Substitutions in a nanobody directed at a bacterial sulfur carrier protein

The target was a bacterial sulfur carrier protein, or one domain of it: MKLRINGEIREFENNLTNVSELLSALKINSRFVAVELNGKVIYKEDFDKTLIKEGDKVEVVSFVGGG

The starting binder was this nanobody, numbered sequentially like the target: QVQLVESGGGPVEAGGSLRLSCAASGRTSDRYVRAWFRQAPGKEREFLSVLVLNMDIPSIADSVKGRFTMSRDPAKITVYLQMNGLKPEDTAVYYCAAGRLSYSQPVLSEGAYDDWGQGTQVTVSS

The two are predicted to dock like this:
Amino acid sequence: MKLRINGEIREFENNLTNVSELLSALKINSRFVAVELNGKVIYKEDFDKTLIKEGDKVEVVSFVGGG
Amino acid sequence: QVQLVESGGGPVEAGGSLRLSCAASGRTSDRYVRAWFRQAPGKEREFLSVLVLNMDIPSIADSVKGRFTMSRDPAKITVYLQMNGLKPEDTAVYYCAAGRLSYSQPVLSEGAYDDWGQGTQVTVSS
Repeated sequence: MKLRINGEIREFENNLTNVSELLSALKINSRFVAVELNGKVIYKEDFDKTLIKEGDKVEVVSFVGGG
Repeated sequence: QVQLVESGGGPVEAGGSLRLSCAASGRTSDRYVRAWFRQAPGKEREFLSVLVLNMDIPSIADSVKGRFTMSRDPAKITVYLQMNGLKPEDTAVYYCAAGRLSYSQPVLSEGAYDDWGQGTQVTVSS
């Protein structure tokens, strides 16, 4: 699966289903992040139920380090 | 590559208000993260607020939450820090910073920012 993440194409070996799986694949602590999918801000409570597809544009910002 | 210029600092009485401005110029097209930091004499630089311009998402440090508000102009060139209820403890040099979107460099950290202004002095008298 190929996604555009923060302006760069990133390829993942497995297909990712939702925003939560993407954040896990990026090793991001989902409690302290902001996500925009195809121009729409996705709130934390919607990460698990927000589907992603091939070629989606994702903007991701971490506020604090992992933990 | 990006120049940041702060303005609006100066002396103010305790309980007063100031609005700081940070004008950006140069290659700003990928500098979506804007932040305010401050440094009091003898202390480390302290994070105050950040605005992720393309998402219009702010975050404010707990120490100033309810008193400070960050905003931007419609063109996303200038960001502002509205400071209300100022205290002598707010006396510091206030810095504007700009960075790229990142999930590996947390935006509360100084390390997320590539460009810094020269700072503007805020002095709060009792």

All structures and effects described here were computed, and none was measured.

The first mutant, Val52Ile + Leu101Val, was predicted to hold the target more weakly than the starting design. Binder Val52 in CDR2 had rested against target Val61 and Phe63, and Leu101 in CDR3 against target Asn6, Glu59 and Val61. The mutant yielded no reliable model of the complex, so the effect of enlarging one side chain and shortening the other could not be traced. Both substitutions were discarded.

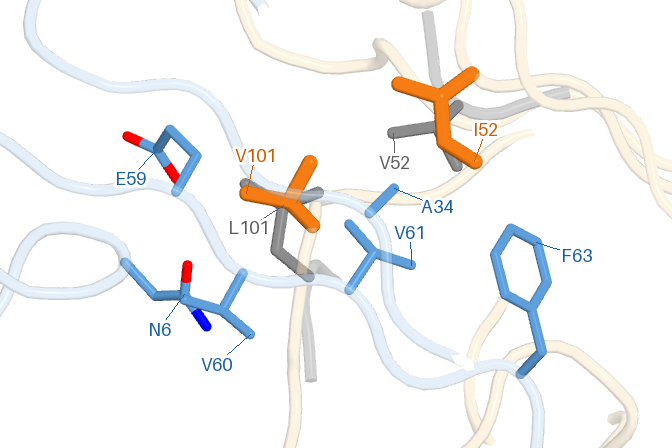
Leu101Val and Val52Ile near target Asn6, Glu59, Val61 and Phe63, with old side chains gray, new ones orange and target residues blue. These views use one predicted model apiece and draw its polar contacts as dashes; the description keeps to bonds found in a majority of the models.

Adding Tyr32Lys + Leu108Glu to the starting design made predicted binding tighter. Tyr32 in CDR1 had lacked a steady contact, whereas lysine formed a salt bridge with target Glu59. In CDR3, Leu108 had lain against target Phe63 and shared a backbone hydrogen bond with it. Glutamate kept the packing, extended it to Val64 and hydrogen-bonded to the backbone of target Val64 and Gly65. Either new polar interaction could have helped, and the pair became the running best.

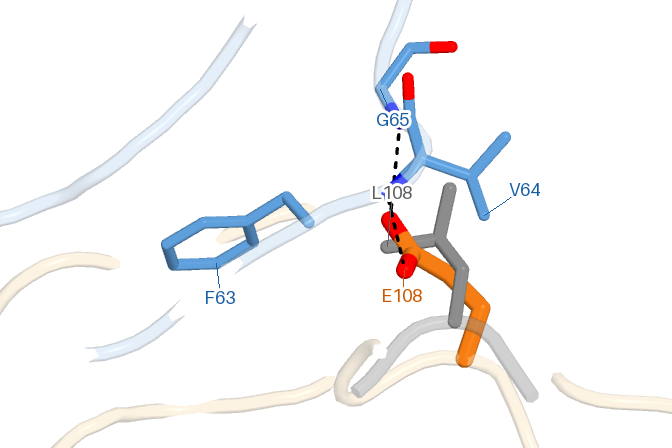
Leu108Glu beside target Phe63, Val64 and Gly65.

The model judged Glu108Gly + Ser109Ile detrimental to binding. Glycine, having no side chain, gave up the packing and hydrogen bonds of Glu108 and only grazed target Val64. Isoleucine, replacing a serine with no steady contact, did little more. Binder Val50 and Val107 gained contacts with target Phe63 and Val61, respectively, but these apparently did not compensate. The running best was retained.

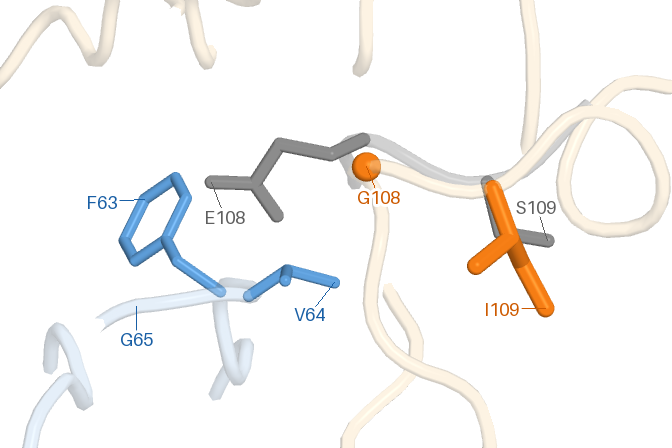
Glu108Gly and Ser109Ile near target Phe63, Val64 and Gly65.

According to the model, Ile57Gln moved binding downward from the running best. Ile57 in CDR2 had lightly brushed target Ala34, Val41 and Phe63, while glutamine settled against target Tyr43. A polar amide may have suited the edge of that hydrophobic patch less well, and isoleucine was kept.

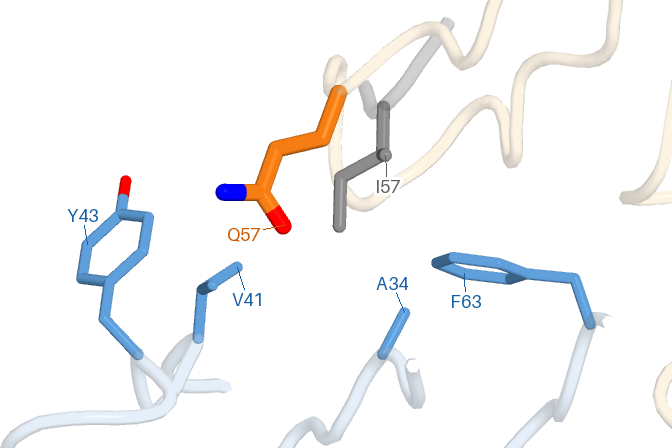
Ile57Gln among target Ala34, Val41, Tyr43 and Phe63.

Predicted affinity went up with Pro58Thr. Neither proline nor threonine at this CDR2 position touched the target consistently, although binder Leu101 gained a backbone hydrogen bond to target Asn6. Removing the proline ring may have let the loop settle differently, but the contacts offered no direct explanation. Thr58 joined the running best.

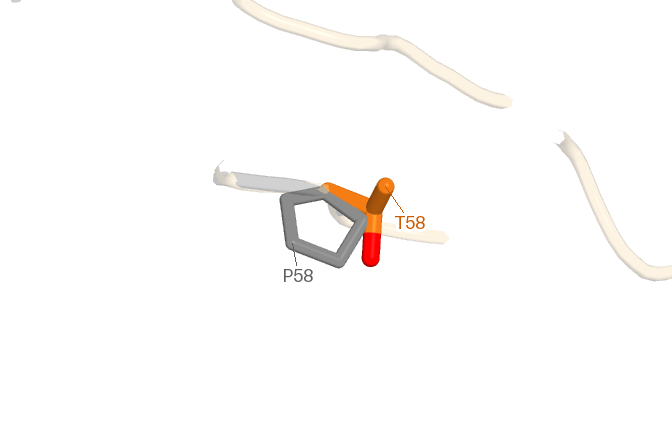
Pro58Thr, with no target residue close enough to be drawn.

In the presence of Gln105Glu, modelled binding appeared essentially unaffected. Both side chains at this CDR3 position merely skimmed target Ser62, so the added charge probably had little to interact with. The hydrogen bond between binder Leu101 and target Asn6 disappeared at no evident cost. The substitution was not carried forward.

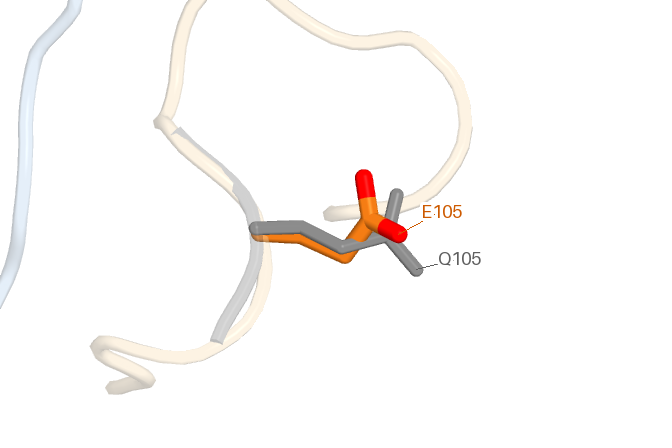
Gln105Glu, with no target residue near enough to appear.

With Ser59Phe + Pro106Asp, the target was expected to be held far more weakly. Ser59 in CDR2 had sat against target Phe63, but the bulky phenylalanine only brushed Gly65 and Gly67. Pro106 in CDR3 had touched target Phe63 and Val64; aspartate stayed against Val64 and hydrogen-bonded to its backbone, but left Phe63. Binder Glu108 also lost Phe63, and the backbone bonds from binder Leu101 to target Asn6 and from Val107 to target Ser62 broke. The pair seemed to have dismantled much of the grip around Phe63 and was rejected.

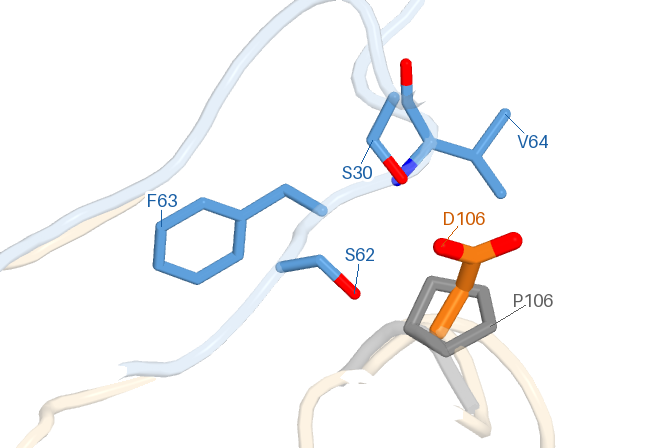
Pro106Asp near target Ser30, Ser62, Phe63 and Val64.

Introducing Leu101Ile made little difference to predicted binding. Like leucine, isoleucine leaned on target Glu59, although the backbone hydrogen bond to target Asn6 was lost. The site appeared to accept either isomer, and the running best kept leucine.

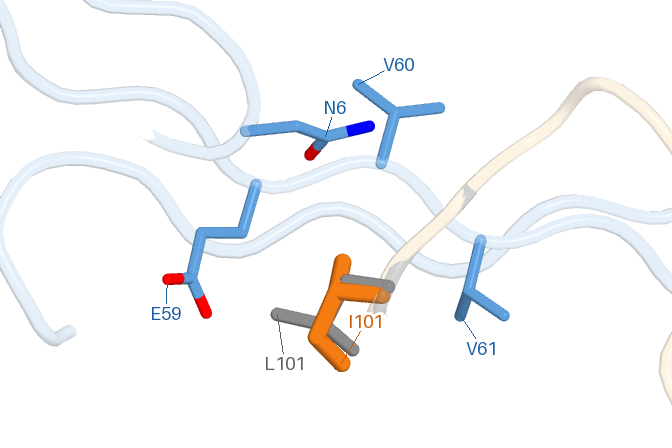
Leu101Ile beside target Asn6, Glu59, Val60 and Val61.

The computed verdict on Ile57Val + Leu101Phe was unfavorable. Valine traded the light contacts of Ile57 for a firmer one with target Phe63. Phenylalanine lay against target Glu59 and Val61 but lacked the bond to Asn6, and binder Asn54 lost its hydrogen bond to target Glu36. The larger ring may have crowded this region, although the two substitutions were not tested separately. Neither was kept.

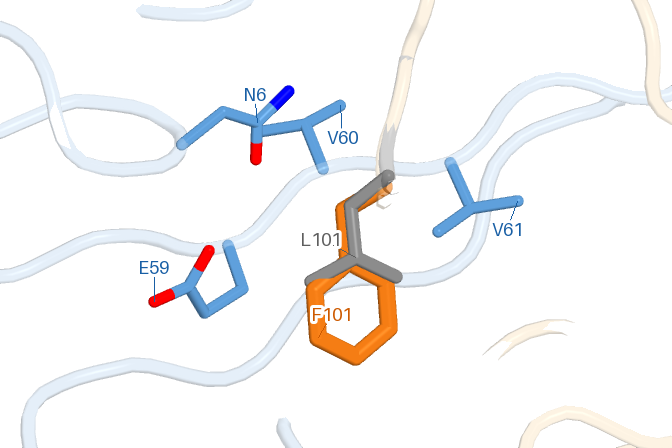
Leu101Phe beside target Asn6, Glu59, Val60 and Val61.

Relative to the running best, modelled binding fell sharply after Met55Tyr. Met55 in CDR2 had spread across target Ala34, Val35, Glu36, Val41, Glu59 and Val61, whereas tyrosine reached only Glu36, Val41 and Glu59. Binder Val52 also left target Val61, and the hydrogen bonds from binder Asn54 to target Glu36 and from Leu101 to target Asn6 were lost. Flexible methionine probably followed the surface of these strands in a way that a rigid ring could not, and it was retained.

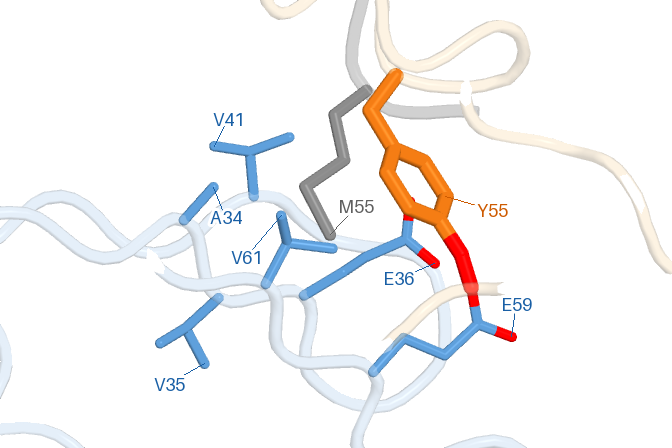
Met55Tyr against target Ala34, Val35, Glu36, Val41, Glu59 and Val61.

Predicted affinity stayed about the same with Tyr103Glu. Tyr103 in CDR3 had hydrogen-bonded to target Arg10, nestled against Leu26, Ile28 and Val60, and made a backbone hydrogen bond to Ser62. Glutamate lost Leu26 but kept the other partners, forming a salt bridge with Arg10 and adding a hydrogen bond to target Asn6, while binder Leu101 lost its own bond to Asn6. Charge pairing plausibly made up for the missing ring. Tyrosine remained in the running best.

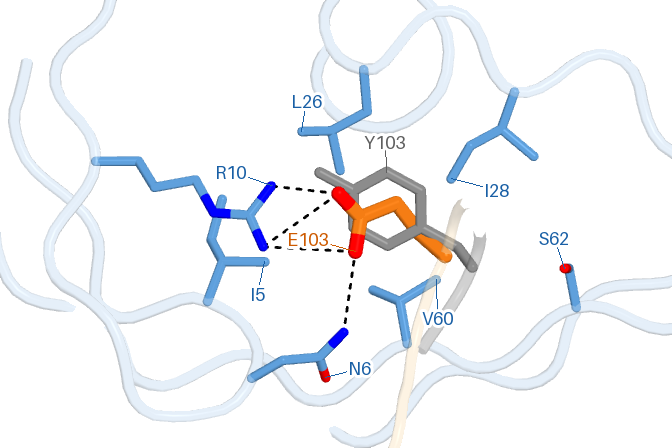
Tyr103Glu among target Asn6, Arg10, Leu26, Ile28, Val60 and Ser62.

Computed binding appeared greatly diminished in the presence of Val50Leu + Tyr103Gln. Val50 in CDR2 had touched target Phe63, and Tyr103 had spanned the site between target Arg10 and Ile28. No dependable placement of the mutant emerged, so its contacts could not be read. Glutamine offered neither the ring of tyrosine nor the charge of glutamate, but the larger leucine could also have been responsible. Both were dropped.

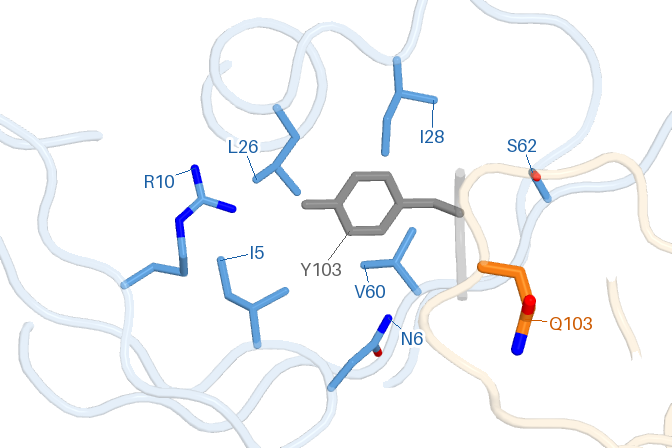
Tyr103Gln, laid onto the earlier design's pose, near target Arg10, Leu26, Ile28 and Val60.

The Glu108Tyr mutant was predicted to hold the target less tightly. Tyrosine touched only target Val64, giving up Phe63 and the hydrogen bonds to the backbone of Val64 and Gly65. Binder Pro106 also left Phe63 and Tyr103 lost its bond to target Ser62, although Val52 gained Phe63. This single substitution suggested that a carboxylate suited the exposed backbone of the target's tail better than aromatic bulk did. Glu108 stayed.

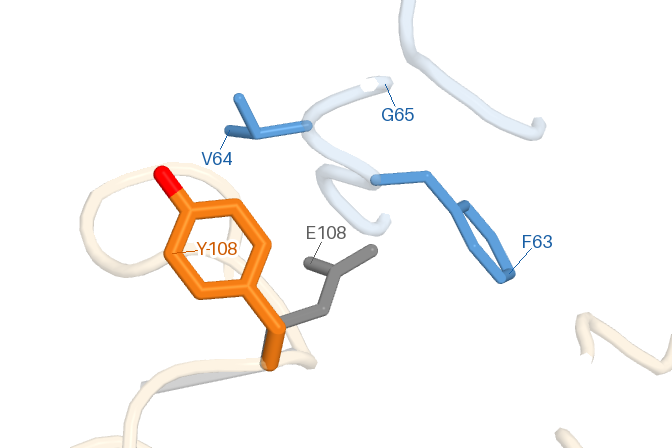
Glu108Tyr beside target Phe63, Val64 and Gly65.

Adding Leu101Ile + Asp114Val tightened predicted binding. Isoleucine lay against target Val61 as well as Glu59, without the bond to Asn6, and binder Ser102 lost its backbone pairing with target Ser62. Position 114 in CDR3 had no steady target contact before or after. Since Leu101Ile alone had been neutral, the gain presumably depended on Val114, by itself or together with Ile101, perhaps through the shape or charge of the loop. The pair entered the running best.

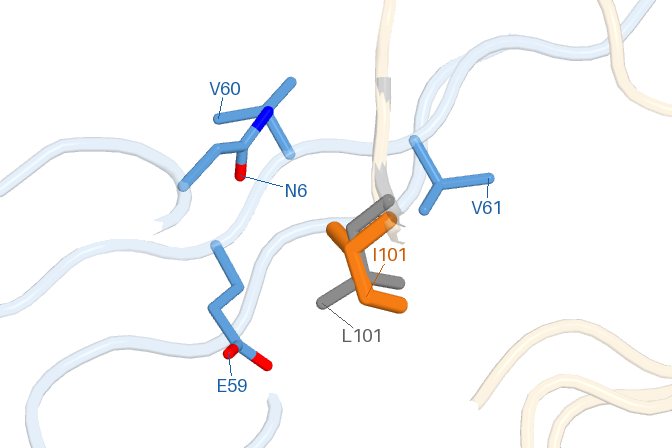
Leu101Ile near target Asn6, Glu59, Val60 and Val61.

The model rated Asn54Arg as strongly detrimental. Asn54 in CDR2 had hydrogen-bonded to target Glu36 and Glu59. Arginine might have seemed a natural partner for these acidic residues, yet it scarcely reached Glu36 and made neither bond. It was probably too long for a site that a short amide fitted well, and asparagine was kept.

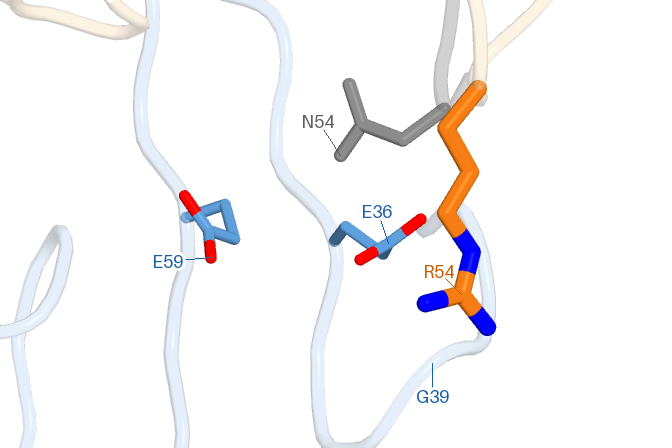
Asn54Arg near target Glu36, Gly39 and Glu59.

Modelled binding moved downward after Ile101Leu + Glu108Gly. Leucine kept target Glu59 but lost Val61, and glycine had no steady contact with the target's tail. Binder Pro106 left target Phe63, while Val52 gained it and Ser102 recovered its pairing with target Ser62. The earlier decline with Gly108 pointed to the missing glutamate, although a contribution from Leu101 could not be excluded. The running best was unchanged.

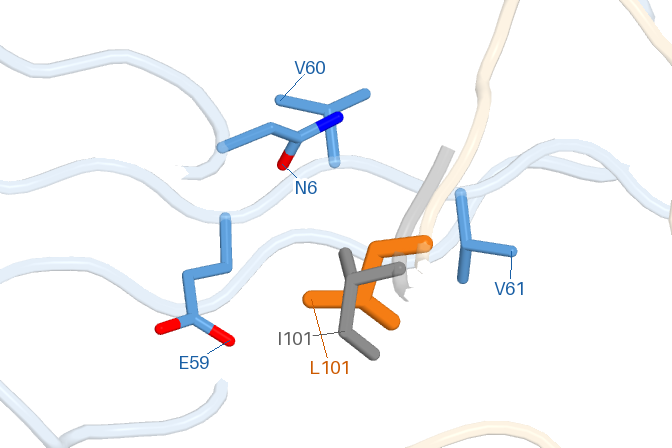
Ile101Leu beside target Asn6, Glu59, Val60 and Val61.

Predicted affinity dropped steeply with Ile101Leu + Tyr103Gln. Leucine preserved the contacts with target Glu59 and Val61. Glutamine kept target Ile28 and the backbone bond to Ser62 and added a bond to Asn6, but lost Arg10, Leu26 and Val60. Gains by binder Met55 at target Val61 and Ser102 at target Ser62 did not rescue it. Although never tested alone, Gln103 was the likelier cause, since tyrosine and the tolerated glutamate had both engaged Arg10 and Val60. Neither substitution was adopted.

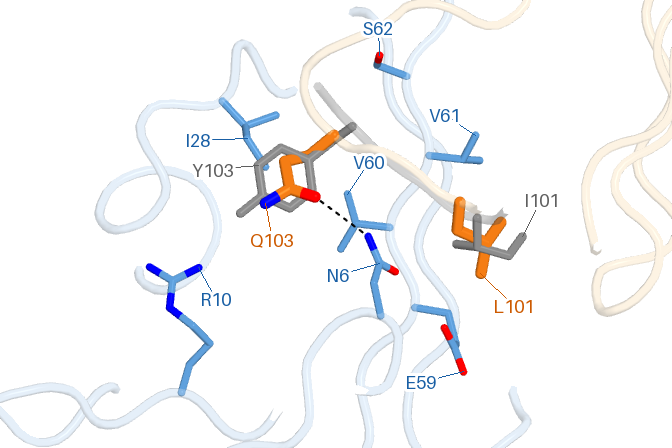
Tyr103Gln and Ile101Leu near target Asn6, Arg10, Ile28, Glu59, Val60 and Val61.

In the presence of Pro106Asn, predicted binding was much reduced. Asparagine kept target Val64 but lost Phe63. Further away, binder Asn54, Ile101 and Tyr103 lost interactions with target Glu36, Glu59 and Ser62, respectively, although Ser102 regained its backbone pairing. Such widespread changes suggested that proline both supplied a nonpolar surface and held CDR3 in shape. It was retained.

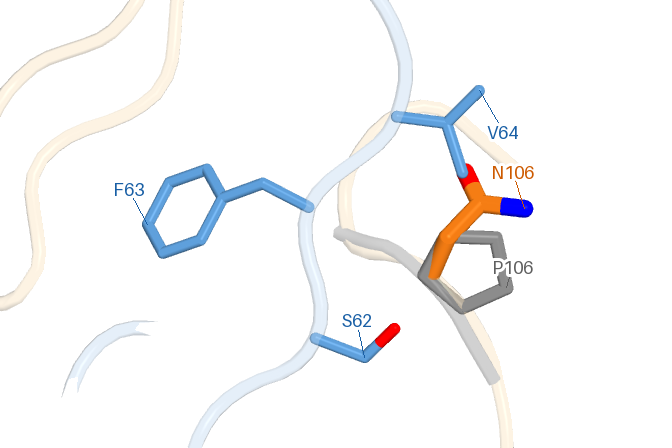
Pro106Asn beside target Ser62, Phe63 and Val64.

With Asn54Arg + Ser59Asn, the target was expected to be held far less tightly. This time arginine replaced the hydrogen bonds of Asn54 with salt bridges to target Glu36 and Glu59, and Asn59 touched target Phe63 as serine had. However, binder Val52 and Ile101 both lost target Val61. Arginine had now fared poorly with and without salt bridges, suggesting that its size outweighed its favorable charge. The pair was discarded.

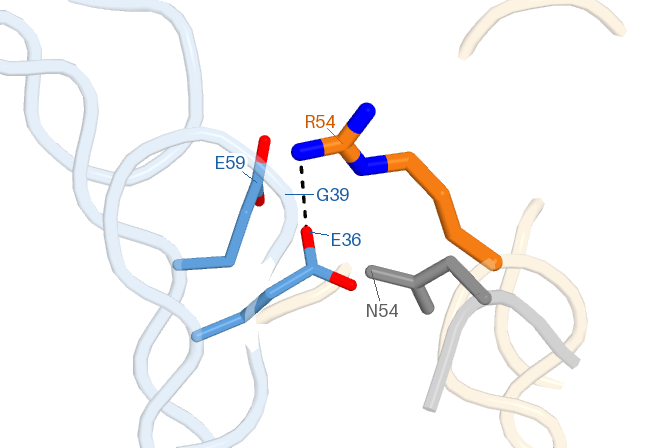
Asn54Arg with target Glu36, Gly39 and Glu59.

The best design overall carried Tyr32Lys + Pro58Thr + Leu101Ile + Leu108Glu + Asp114Val. It was predicted to bind far better than the starting design, with moderate confidence in the modelled interface. Its sequence was: QVQLVESGGGPVEAGGSLRLSCAASGRTSDRKVRAWFRQAPGKEREFLSVLVLNMDITSIADSVKGRFTMSRDPAKITVYLQMNGLKPEDTAVYYCAAGRISYSQPVESEGAYVDWGQGTQVTVSS

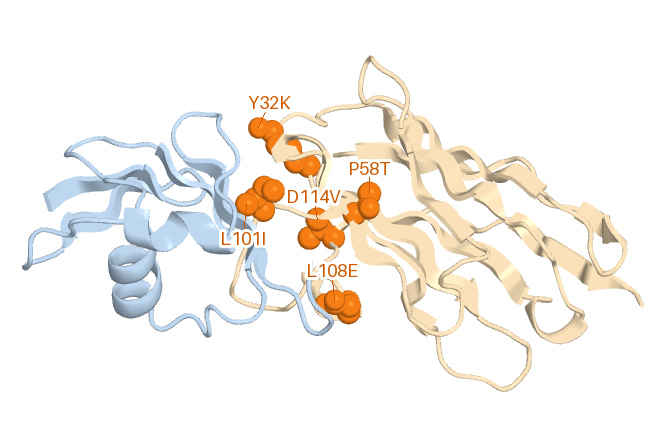
The whole final complex, with the target pale blue, the binder pale orange and side chains that differ from the start as orange spheres.

The predictions favored a binder that followed the target from Glu59 into its glycine-rich tail. In CDR3, they favored isoleucine or leucine at 101 against target Glu59 and Val61, proline at 106 against Phe63 and Val64, and glutamate at 108 to bond with the backbone of Val64 and Gly65. Binder Val107 paired with the backbone of target Ser62 and touched Phe63. Position 103 appeared to need a side chain that engaged both target Arg10 and the hydrophobic surface at Ile28 and Val60, as tyrosine and glutamate did.

In CDR2, the predictions favored a short amide at 54 for target Glu36 and Glu59 and a flexible methionine at 55 across Ala34 and Val41, with the small Val52 and Ser59 left against target Val61 and Phe63. Thr58 helped without a steady contact, as Val114 apparently did, while the salt bridge from binder Lys32 was not a steady feature of the final model. The substitutions to avoid on these predictions were arginine at 54, tyrosine at 55 or 108, glutamine at 57 and asparagine at 106, and, on evidence from paired changes only, glutamine at 103 and glycine at 108.